# Reshaping an antibody against a DUF2442 protein

The target, a bacterial DUF2442 domain-containing protein: MNPRVISVEAIKDHTLKLSFENNETRLFDVSPFLEKGIFKELQDYNYFKRVSVAFGSVEWPHEQDFSNDTLYLLSTSLDS

The starting antibody Fv: VH: QVQLVQSGAEVKKPGASVKVSCKASGYTLTSYTINWVRQAPGQGLEWIGVIDPEDDETWLDQKFKDRVTITVDKSTSTAYMELSSLRSEDTAVYYCARMNSILRKMSYWGQGTLVTVSS VL: EIVLTQSPATLSLSPGERATLSCRASESVRFEGITFLNWFQQKPGQPPKLLIHAASTLESGVPSRFSGSGSGTDFTLTISSLEPEDFAVYFCQQRPSPYATFGGGTKVEIK

A model of the two together, with the target as the first chain:
Amino acid sequence: MNPRVISVEAIKDHTLKLSFENNETRLFDVSPFLEKGIFKELQDYNYFKRVSVAFGSVEWPHEQDFSNDTLYLLSTSLDS
Amino acid sequence: QVQLVQSGAEVKKPGASVKVSCKASGYTLTSYTINWVRQAPGQGLEWIGVIDPEDDETWLDQKFKDRVTITVDKSTSTAYMELSSLRSEDTAVYYCARMNSILRKMSYWGQGTLVTVSS
Amino acid sequence: EIVLTQSPATLSLSPGERATLSCRASESVRFEGITFLNWFQQKPGQPPKLLIHAASTLESGVPSRFSGSGSGTDFTLTISSLEPEDFAVYFCQQRPSPYATFGGGTKVEIK
């Protein structure tokens, strides 16, 4: 079972900075999804920034979301 | 849909200049950087440089710094690479590519522009 | 300037075999917690296609038979079981600064 998201920050270049319950910080690139259906709305940075944690993952106000597995498997670990 | 559409093939003589265009669509140009890469026939990839369209800051490989100018026209969403004092070894396909500056990954590429330098 | 050395230059294999491609950097490609080592695939007449960034992070839409590993200066791209469409040239790229370089490439060709 992949760890759950406990916080999210929208940063530059349609990138999410994610904190996971196992103390990992990871960077997730949303840009590959911006051509797909309801995710097209995320192209607007003012809307993109409204992301929040939901159900161990993330969501936006108009119900765009990702699975926890997608966020964890397609993100890059940040070792600071 | 993100697209980078480059100008057509060019045939040039030694000593001339070439200016290749790269028209970006489907995204906000100033949100990402544009890289230029070339590939001579049968050879590997050679990075030329990068421009940040937000502030026009450029970084050029030392090999090219005296002969290459990279620019952006924000009003047309078009990046340009101009290579001067052409030589036969400059014969190559020239690519533009959009990069995520946080992860430094070049995910979207133009179709390439063949530049042939012959006497 | 960081030099990337890819080996072997050519890898002759059959479909279904495992491919292991090496990329070695002349110095660290790590910057601010990220290993800036990318892998591209290129087929004749096409632009390069990004497969992997940050040494091991698979790009969206890239098959799971592709994987990247390595740390420091020694990196590997693995194709677990070659498919016909995997016969191509593979390049590594480094980018811990605004400047970049590519490796010389490894051609994976049908035996």
């Amino acid at each position: 079972m992949n760890p759950r998201v406990i916080s999210v920050e929208a940063i530059k270049d349609h990138t999410l900075k994610l904190s996971f319950e196992n103390n990992e910080t990871r960077l997730f690139d949303v840009s590959p999804f911006l051509e797909k259906g309801i995710f097209k709305e995320l192209q607007d940075y003012n809307y993109f920034k409204r992301v929040s944690v939901a159900f161990g993952s993330v969501e936006w106000p108009h119900e765009q979301d990702f699975s926890n597995d997608t966020l964890y498997l397609l993100s890059t670990s940040l070792d600071s | 849909q993100v697209q980078l559409v480059q100008s057509g093939a060019e045939v040039k003589k030694p000593g001339a200049s070439v200016k290749v265009s790269c028209k970006a669509s489907g995204y906000t140009l100033t949100s990402y950087t544009i890289n230029w890469v070339r590939q001579a026939p049968g050879q590997g990839l050679e990075w030329i440089g990068v421009i940040d369209p937000e502030d026009d800051e450029t970084w050029l490989d030392q090999k090219f710094k005296d002969r290459v100018t990279i620019t952006v026209d924000k009003s047309t969403s078009t990046a340009y690479m101009e290579l001067s004092s052409l030589r036969s070894e400059d014969t190559a396909v020239y690519y533009c590519a959009r990069m995520n500056s946080i992860l430094r990954k070049m995910s979207y590429w133009g179709q390439g522009t063949l530049v042939t330098v012959s006497s | 300037e960081i030099v990337l050395t890819q080996s072997p230059a050519t890898l002759s294999l059959s479909p279904g075999e495992r491919a292991t491609l090496s990329c070695r950097a002349s110095e660290s490609v790590r910057f601010e917690g990220i290993t800036f080592l990318n892998w591209f695939q290129q087929k004749p007449g096409q632009p390069p296609k990004l497969l992997i960034h940050a040494a091991s992070t698979l790009e969206s839409g890239v098959p799971s038979r592709f994987s990247g590993s390595g740390s420091g200066t020694d990196f590997t791209l693995t194709i677990s079981s070659l498919e016909p469409e995997d016969f191509a040239v593979y390049f590594c790229q480094q980018r811990p600064s605004p400047y970049a370089t590519f490796g010389g490439g490894t051609k994976v060709e049908i035996k």

The site spans a target strand and loop at I11 to T15, a strand carrying L27 and D29, a helical patch around P32, and the tail from L74 onward. Initially, CDR-H3 of VH lay against the strands, while CDR-L1 and CDR-L2 of VL mostly met the tail. Residues are numbered sequentially along each chain.

Every structure and binding outcome here was predicted by computer, not measured. Each candidate was built on the best design so far, called the parent sequence.

## 1. VL R30Q

The binder bearing VL R30Q was predicted to engage the target less tightly than the parent sequence. In CDR-L1, R30 had packed against target D79 and formed a salt bridge with it. The glutamine variant could not be placed reliably, perhaps because a neutral amide cannot replace that charge pairing.

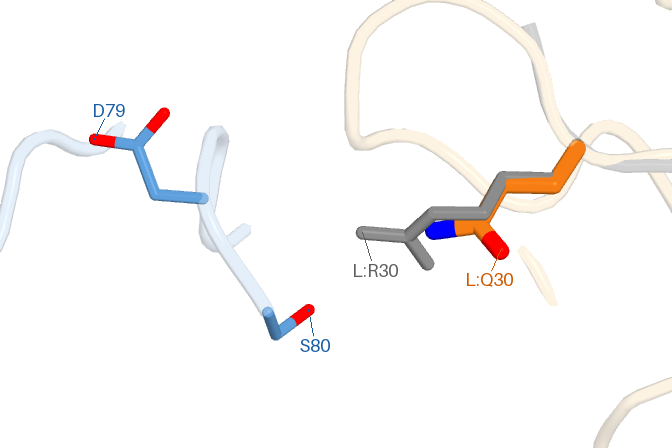
VL R30Q near target D79 and S80, with the old side chain gray, the new one orange and target residues blue. Dashes in these pictures mark polar contacts in a single prediction; some don't hold up in repeat predictions, and the text doesn't count them.

## 2. VL T57Y

Introducing VL T57Y increased predicted affinity. In CDR-L2, threonine had hydrogen-bonded to target T76. Tyrosine instead packed on target S75 and T76 and hydrogen-bonded to the S77 backbone, while VH L103 also gained contact with T76. A ring tipped with a hydroxyl seemed well suited to lying along the tail. The change was kept.

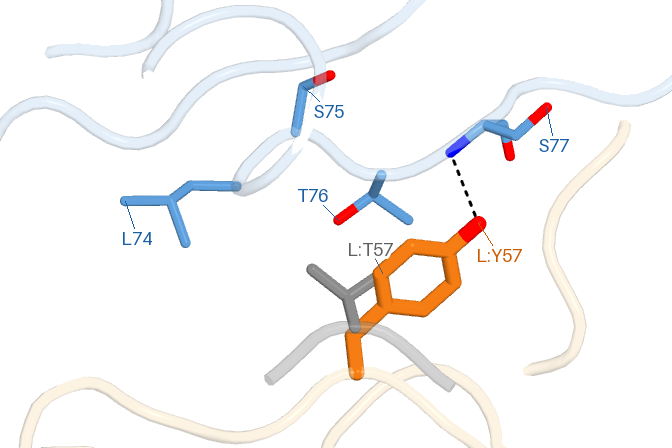
VL T57Y beside target L74 to S77.

## 3. VL Y57R

For VL Y57R, the computed result was a large loss of binding relative to the parent sequence. Tyrosine's packing and backbone hydrogen bond gave way to an uncertain pose. Arginine has reach, but a flexible, charged chain was probably a poor substitute for a ring on this uncharged stretch.

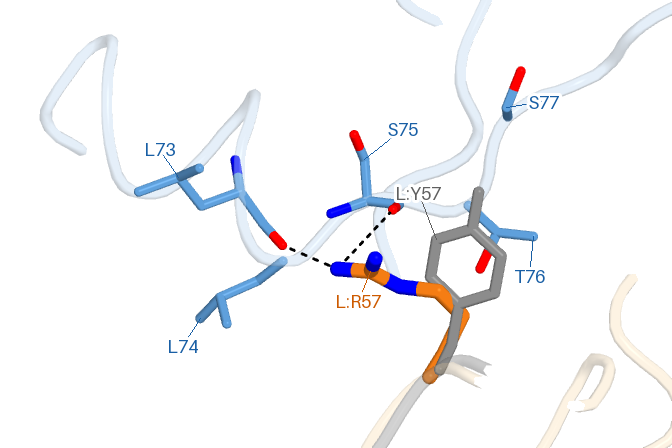
VL Y57R beside target L73 to S77.

## 4. VL Y57S

With VL Y57S, the binder was expected to hold the target less tightly, and no dependable pose emerged. Serine retains a hydroxyl, but it was probably too short to cover target S75 and T76 or reach the S77 backbone. Tyrosine stayed.

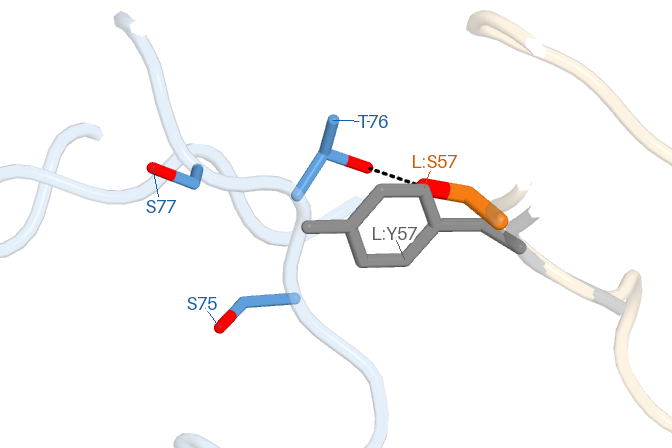
VL Y57S beside target S75, T76 and S77.

## 5. VL I34L

Introducing VL I34L raised predicted affinity. In CDR-L1, isoleucine had packed on target L78, and leucine touched both L78 and L27. Moving the branch outward likely improved the fit against these hydrophobic neighbors, although VL S60 lost its contact with target P32. Leucine was carried forward.

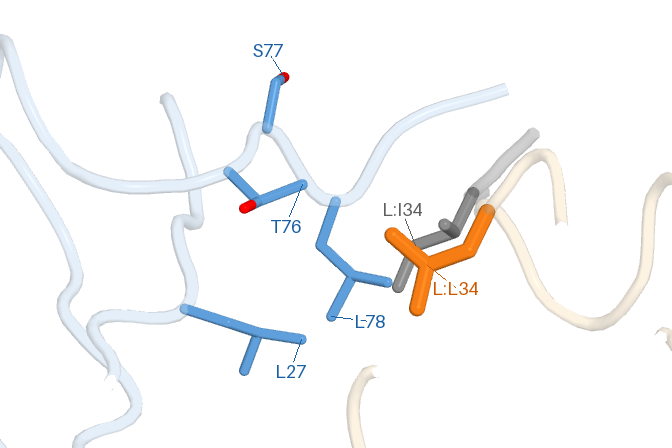
VL I34L with target L27 and T76 to L78.

## 6. VH N100H

Modelled binding for VH N100H fell below that of the parent sequence. In CDR-H3, asparagine had hydrogen-bonded to target T15 and the D13 backbone. Histidine preserved those bonds, added one to target D29 and packed against these residues, while VH Y32 gained a bond to target S31.

However, VH I102 lost its packing on target T15. The larger ring may have disturbed the loop's fit, though the contacts do not clearly explain the loss.

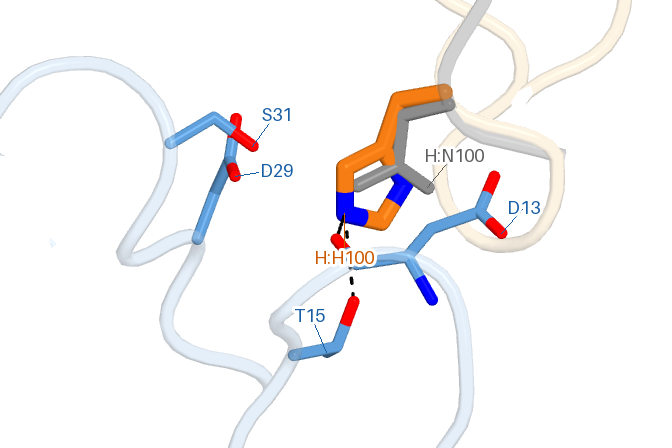
VH N100H among target D13, T15, D29 and S31.

## 7. VL R30K

The VL R30K binder was predicted to engage about as tightly as the parent sequence, which was retained. By now R30 only grazed target D79, whereas lysine formed a salt bridge with it. Taken with the glutamine result, this suggested that positive charge mattered more than which residue supplied it.

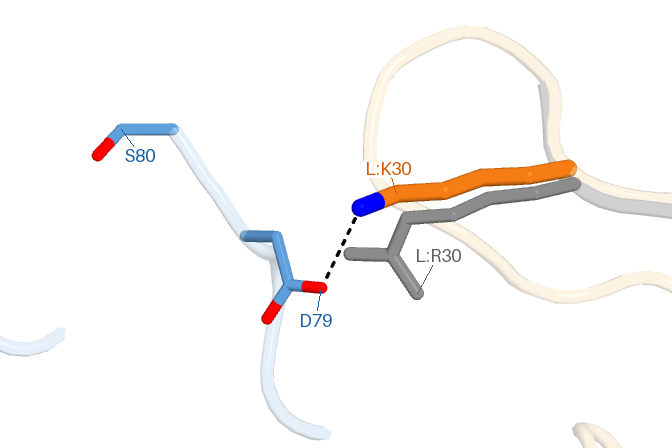
VL R30K near target D79 and S80.

## 8. VL H53L

Introducing VL H53L sharply decreased predicted affinity. This framework histidine had hydrogen-bonded to target T76, which a leucine side chain cannot do, and the variant found no convincing pose. That polar contact appeared important despite coming from outside the CDRs.

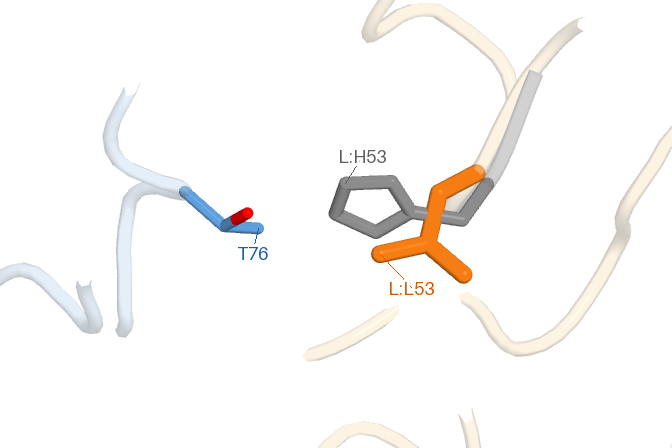
VL H53L laid onto the earlier design's pose, beside target T76.

## 9. VL L34R

VL L34R gave a large loss in computed binding. Leucine had nestled against target L27 and L78, but with arginine the complex could not be modelled with confidence. Pressing a charge against these nonpolar side chains was probably costly.

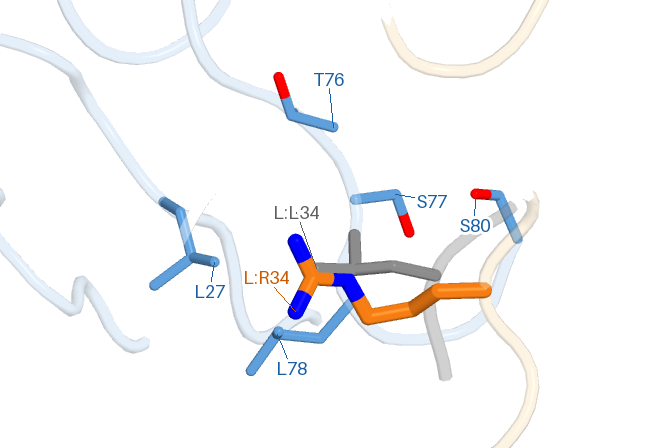
VL L34R near target L27, T76 to L78, and S80.

## 10. VH S31Y

The binder bearing VH S31Y was expected to bind about as tightly as the parent sequence. In CDR-H1, serine had only brushed target D13, while tyrosine packed on target H14 and Y45. The added aromatic contact brought no evident benefit, so serine remained.

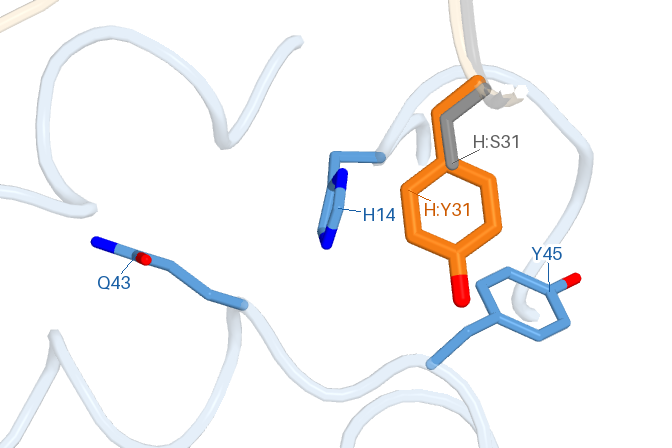
VH S31Y near target H14, Q43 and Y45.

## 11. VH L103R

Introducing VH L103R greatly reduced predicted affinity and left the pose unresolved. This CDR-H3 leucine had packed on target L27 and T76, between strand and tail. Although acidic target D29 lay nearby, the spot apparently needed compact hydrophobic packing more than another positive charge.

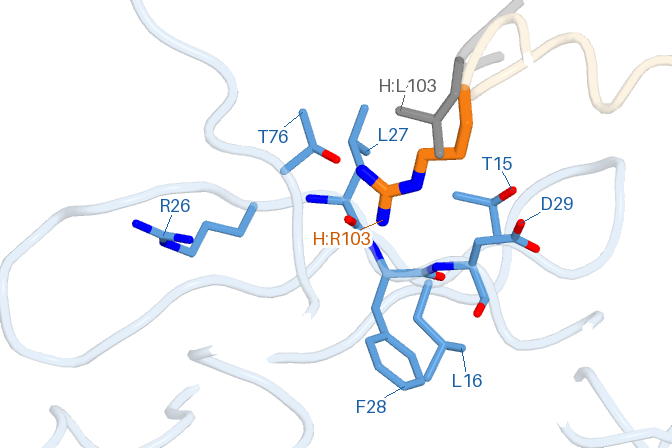
VH L103R laid onto the earlier design's pose, with target residues including T15, L27, D29 and T76.

## 12. VL S60Y

For VL S60Y, the prediction was a gain in binding over the parent sequence. The CDR-L2 serine no longer had a stable target contact. Tyrosine packed on target P32, F33 and L74 and hydrogen-bonded to K36. Its ring plausibly covered a hydrophobic patch that serine was too small to fill. The change was kept.

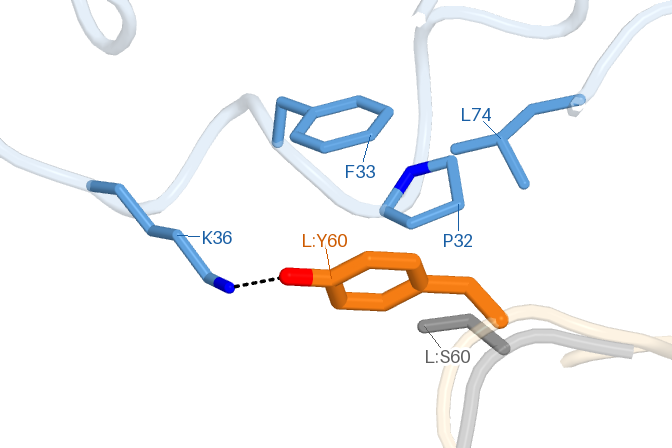
VL S60Y with target P32, F33, K36 and L74.

## 13. VH M99K

The binder bearing VH M99K was predicted to engage far less tightly, with no trustworthy pose. The CDR-H3 methionine had made only glancing contact with target D13. Lysine might seem a natural partner for that aspartate, and the contacts do not explain the drop.

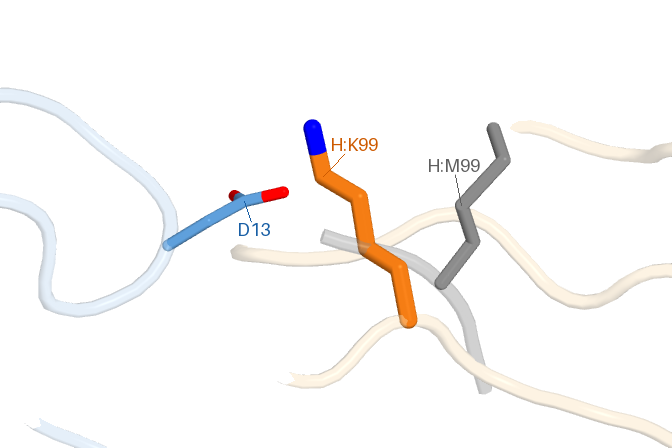
VH M99K laid onto the earlier design's pose, near target D13.

## 14. VL Y57V

Introducing VL Y57V lowered predicted affinity. Valine still packed on target T76 but lost tyrosine's contacts with S75 and the S77 backbone. Elsewhere, VH I102 left target T15, and VL Y60 traded packing on target L74 for K36. A small hydrophobic group seemed insufficient to hold the tail.

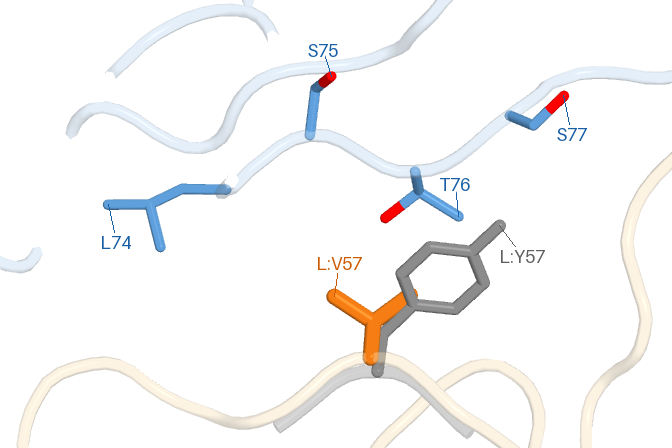
VL Y57V beside target L74 to S77.

## 15. VL F36Y

Computed binding for VL F36Y was roughly level with the parent sequence. Neither phenylalanine nor tyrosine made lasting target contact from this CDR-L1 position, so the added hydroxyl presumably had little to offer. Phenylalanine stayed.

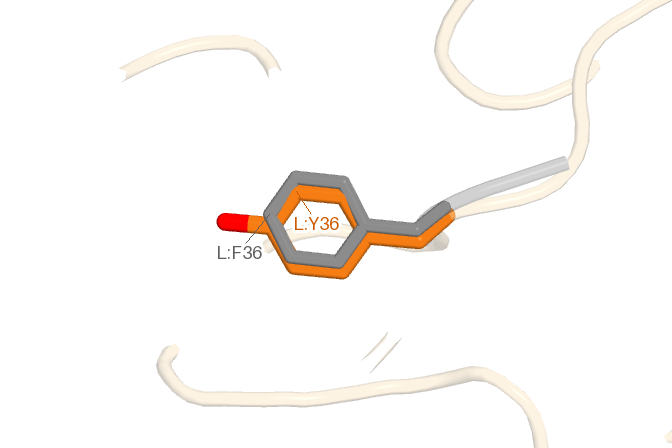
VL F36Y, with no target residue close enough to be drawn.

## 16. VH M99E

With VH M99E, the binder was predicted to engage more tightly than the parent sequence, and the change was kept. Like methionine, glutamate hardly touched target D13, but VH Y32 gained backbone-mediated hydrogen bonds with that residue. Direct attraction to D13 would favor lysine over glutamate, the opposite of the outcomes, so position 99 may have acted indirectly by shaping the binder's loops.

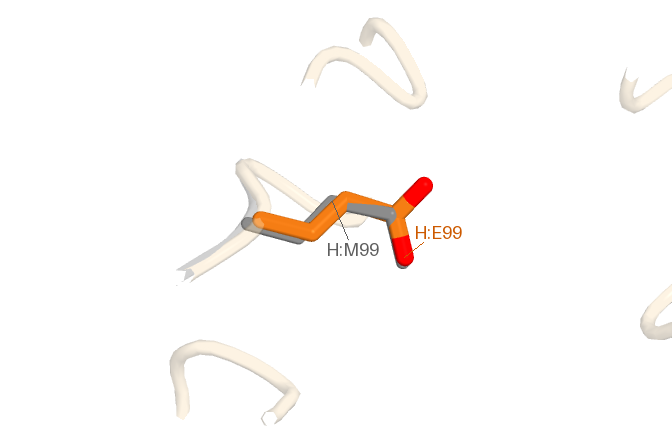
VH M99E, with no target residue close enough to be drawn.

## 17. VL A54Y

Introducing VL A54Y steeply decreased predicted affinity. The CDR-L2 alanine had been just touching target T76, and the tyrosine variant lacked a reliable pose. There was probably too little room for a ring so close to the tail. Alanine was retained.

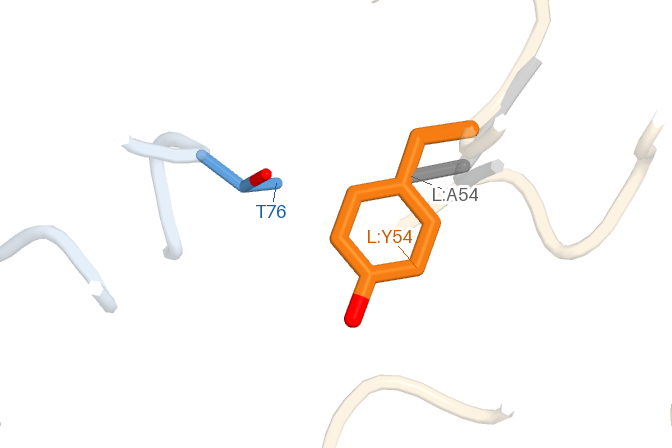
VL A54Y beside target T76.

## The final design

Candidate 16 was the best overall, combining VH M99E with VL I34L, T57Y and S60Y. Its predicted binding was far better than the starting design's, and its interface was modelled with confidence.

The final sequence: VH: QVQLVQSGAEVKKPGASVKVSCKASGYTLTSYTINWVRQAPGQGLEWIGVIDPEDDETWLDQKFKDRVTITVDKSTSTAYMELSSLRSEDTAVYYCARENSILRKMSYWGQGTLVTVSS VL: EIVLTQSPATLSLSPGERATLSCRASESVRFEGLTFLNWFQQKPGQPPKLLIHAASYLEYGVPSRFSGSGSGTDFTLTISSLEPEDFAVYFCQQRPSPYATFGGGTKVEIK

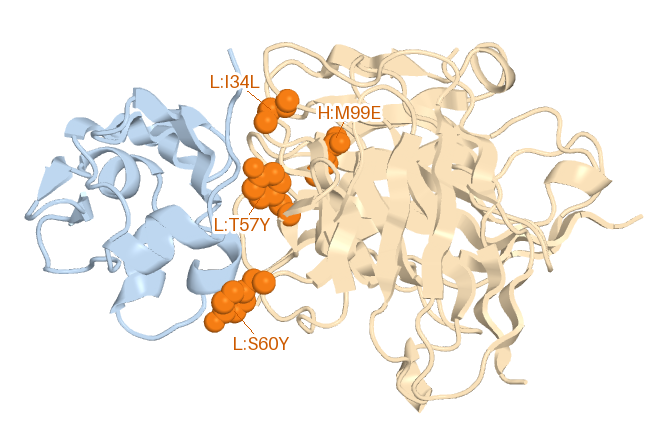
The final complex, with the target pale blue, the binder pale orange and side chains that differ from the start as orange spheres.

## What this target wants

Along the target's tail, the predictions favor tyrosine at VL 57 to cover S75 and T76, histidine at VL 53 to hydrogen-bond to T76, and a small residue at VL 54. They also favor a positive charge at VL 30 facing target D79. The hydrophobic spots suit leucine at VL 34 against target L78, leucine at VH 103 against target L27, and tyrosine at VL 60 over target P32, F33 and L74.

Around target D13 and T15, they favor asparagine at VH 100, with glutamate at VH 99 in a probably indirect role. The final model also relied on contacts never varied directly: VH Y32 and S101 with target D13, VH I102 with target I11, VH D52 and E54 with target K12, VH K105 with target D29, and the VL G33 backbone with target D79.

The predictions argue against arginine at VL 34, VL 57 or VH 103, lysine at VH 99, shrinking VL 57, and losing the charge at VL 30 or the polar group at VL 53. Extra bulk was favored where it found room and suitable partners, but was neutral at VH 31 and costly at VH 100 and VL 54.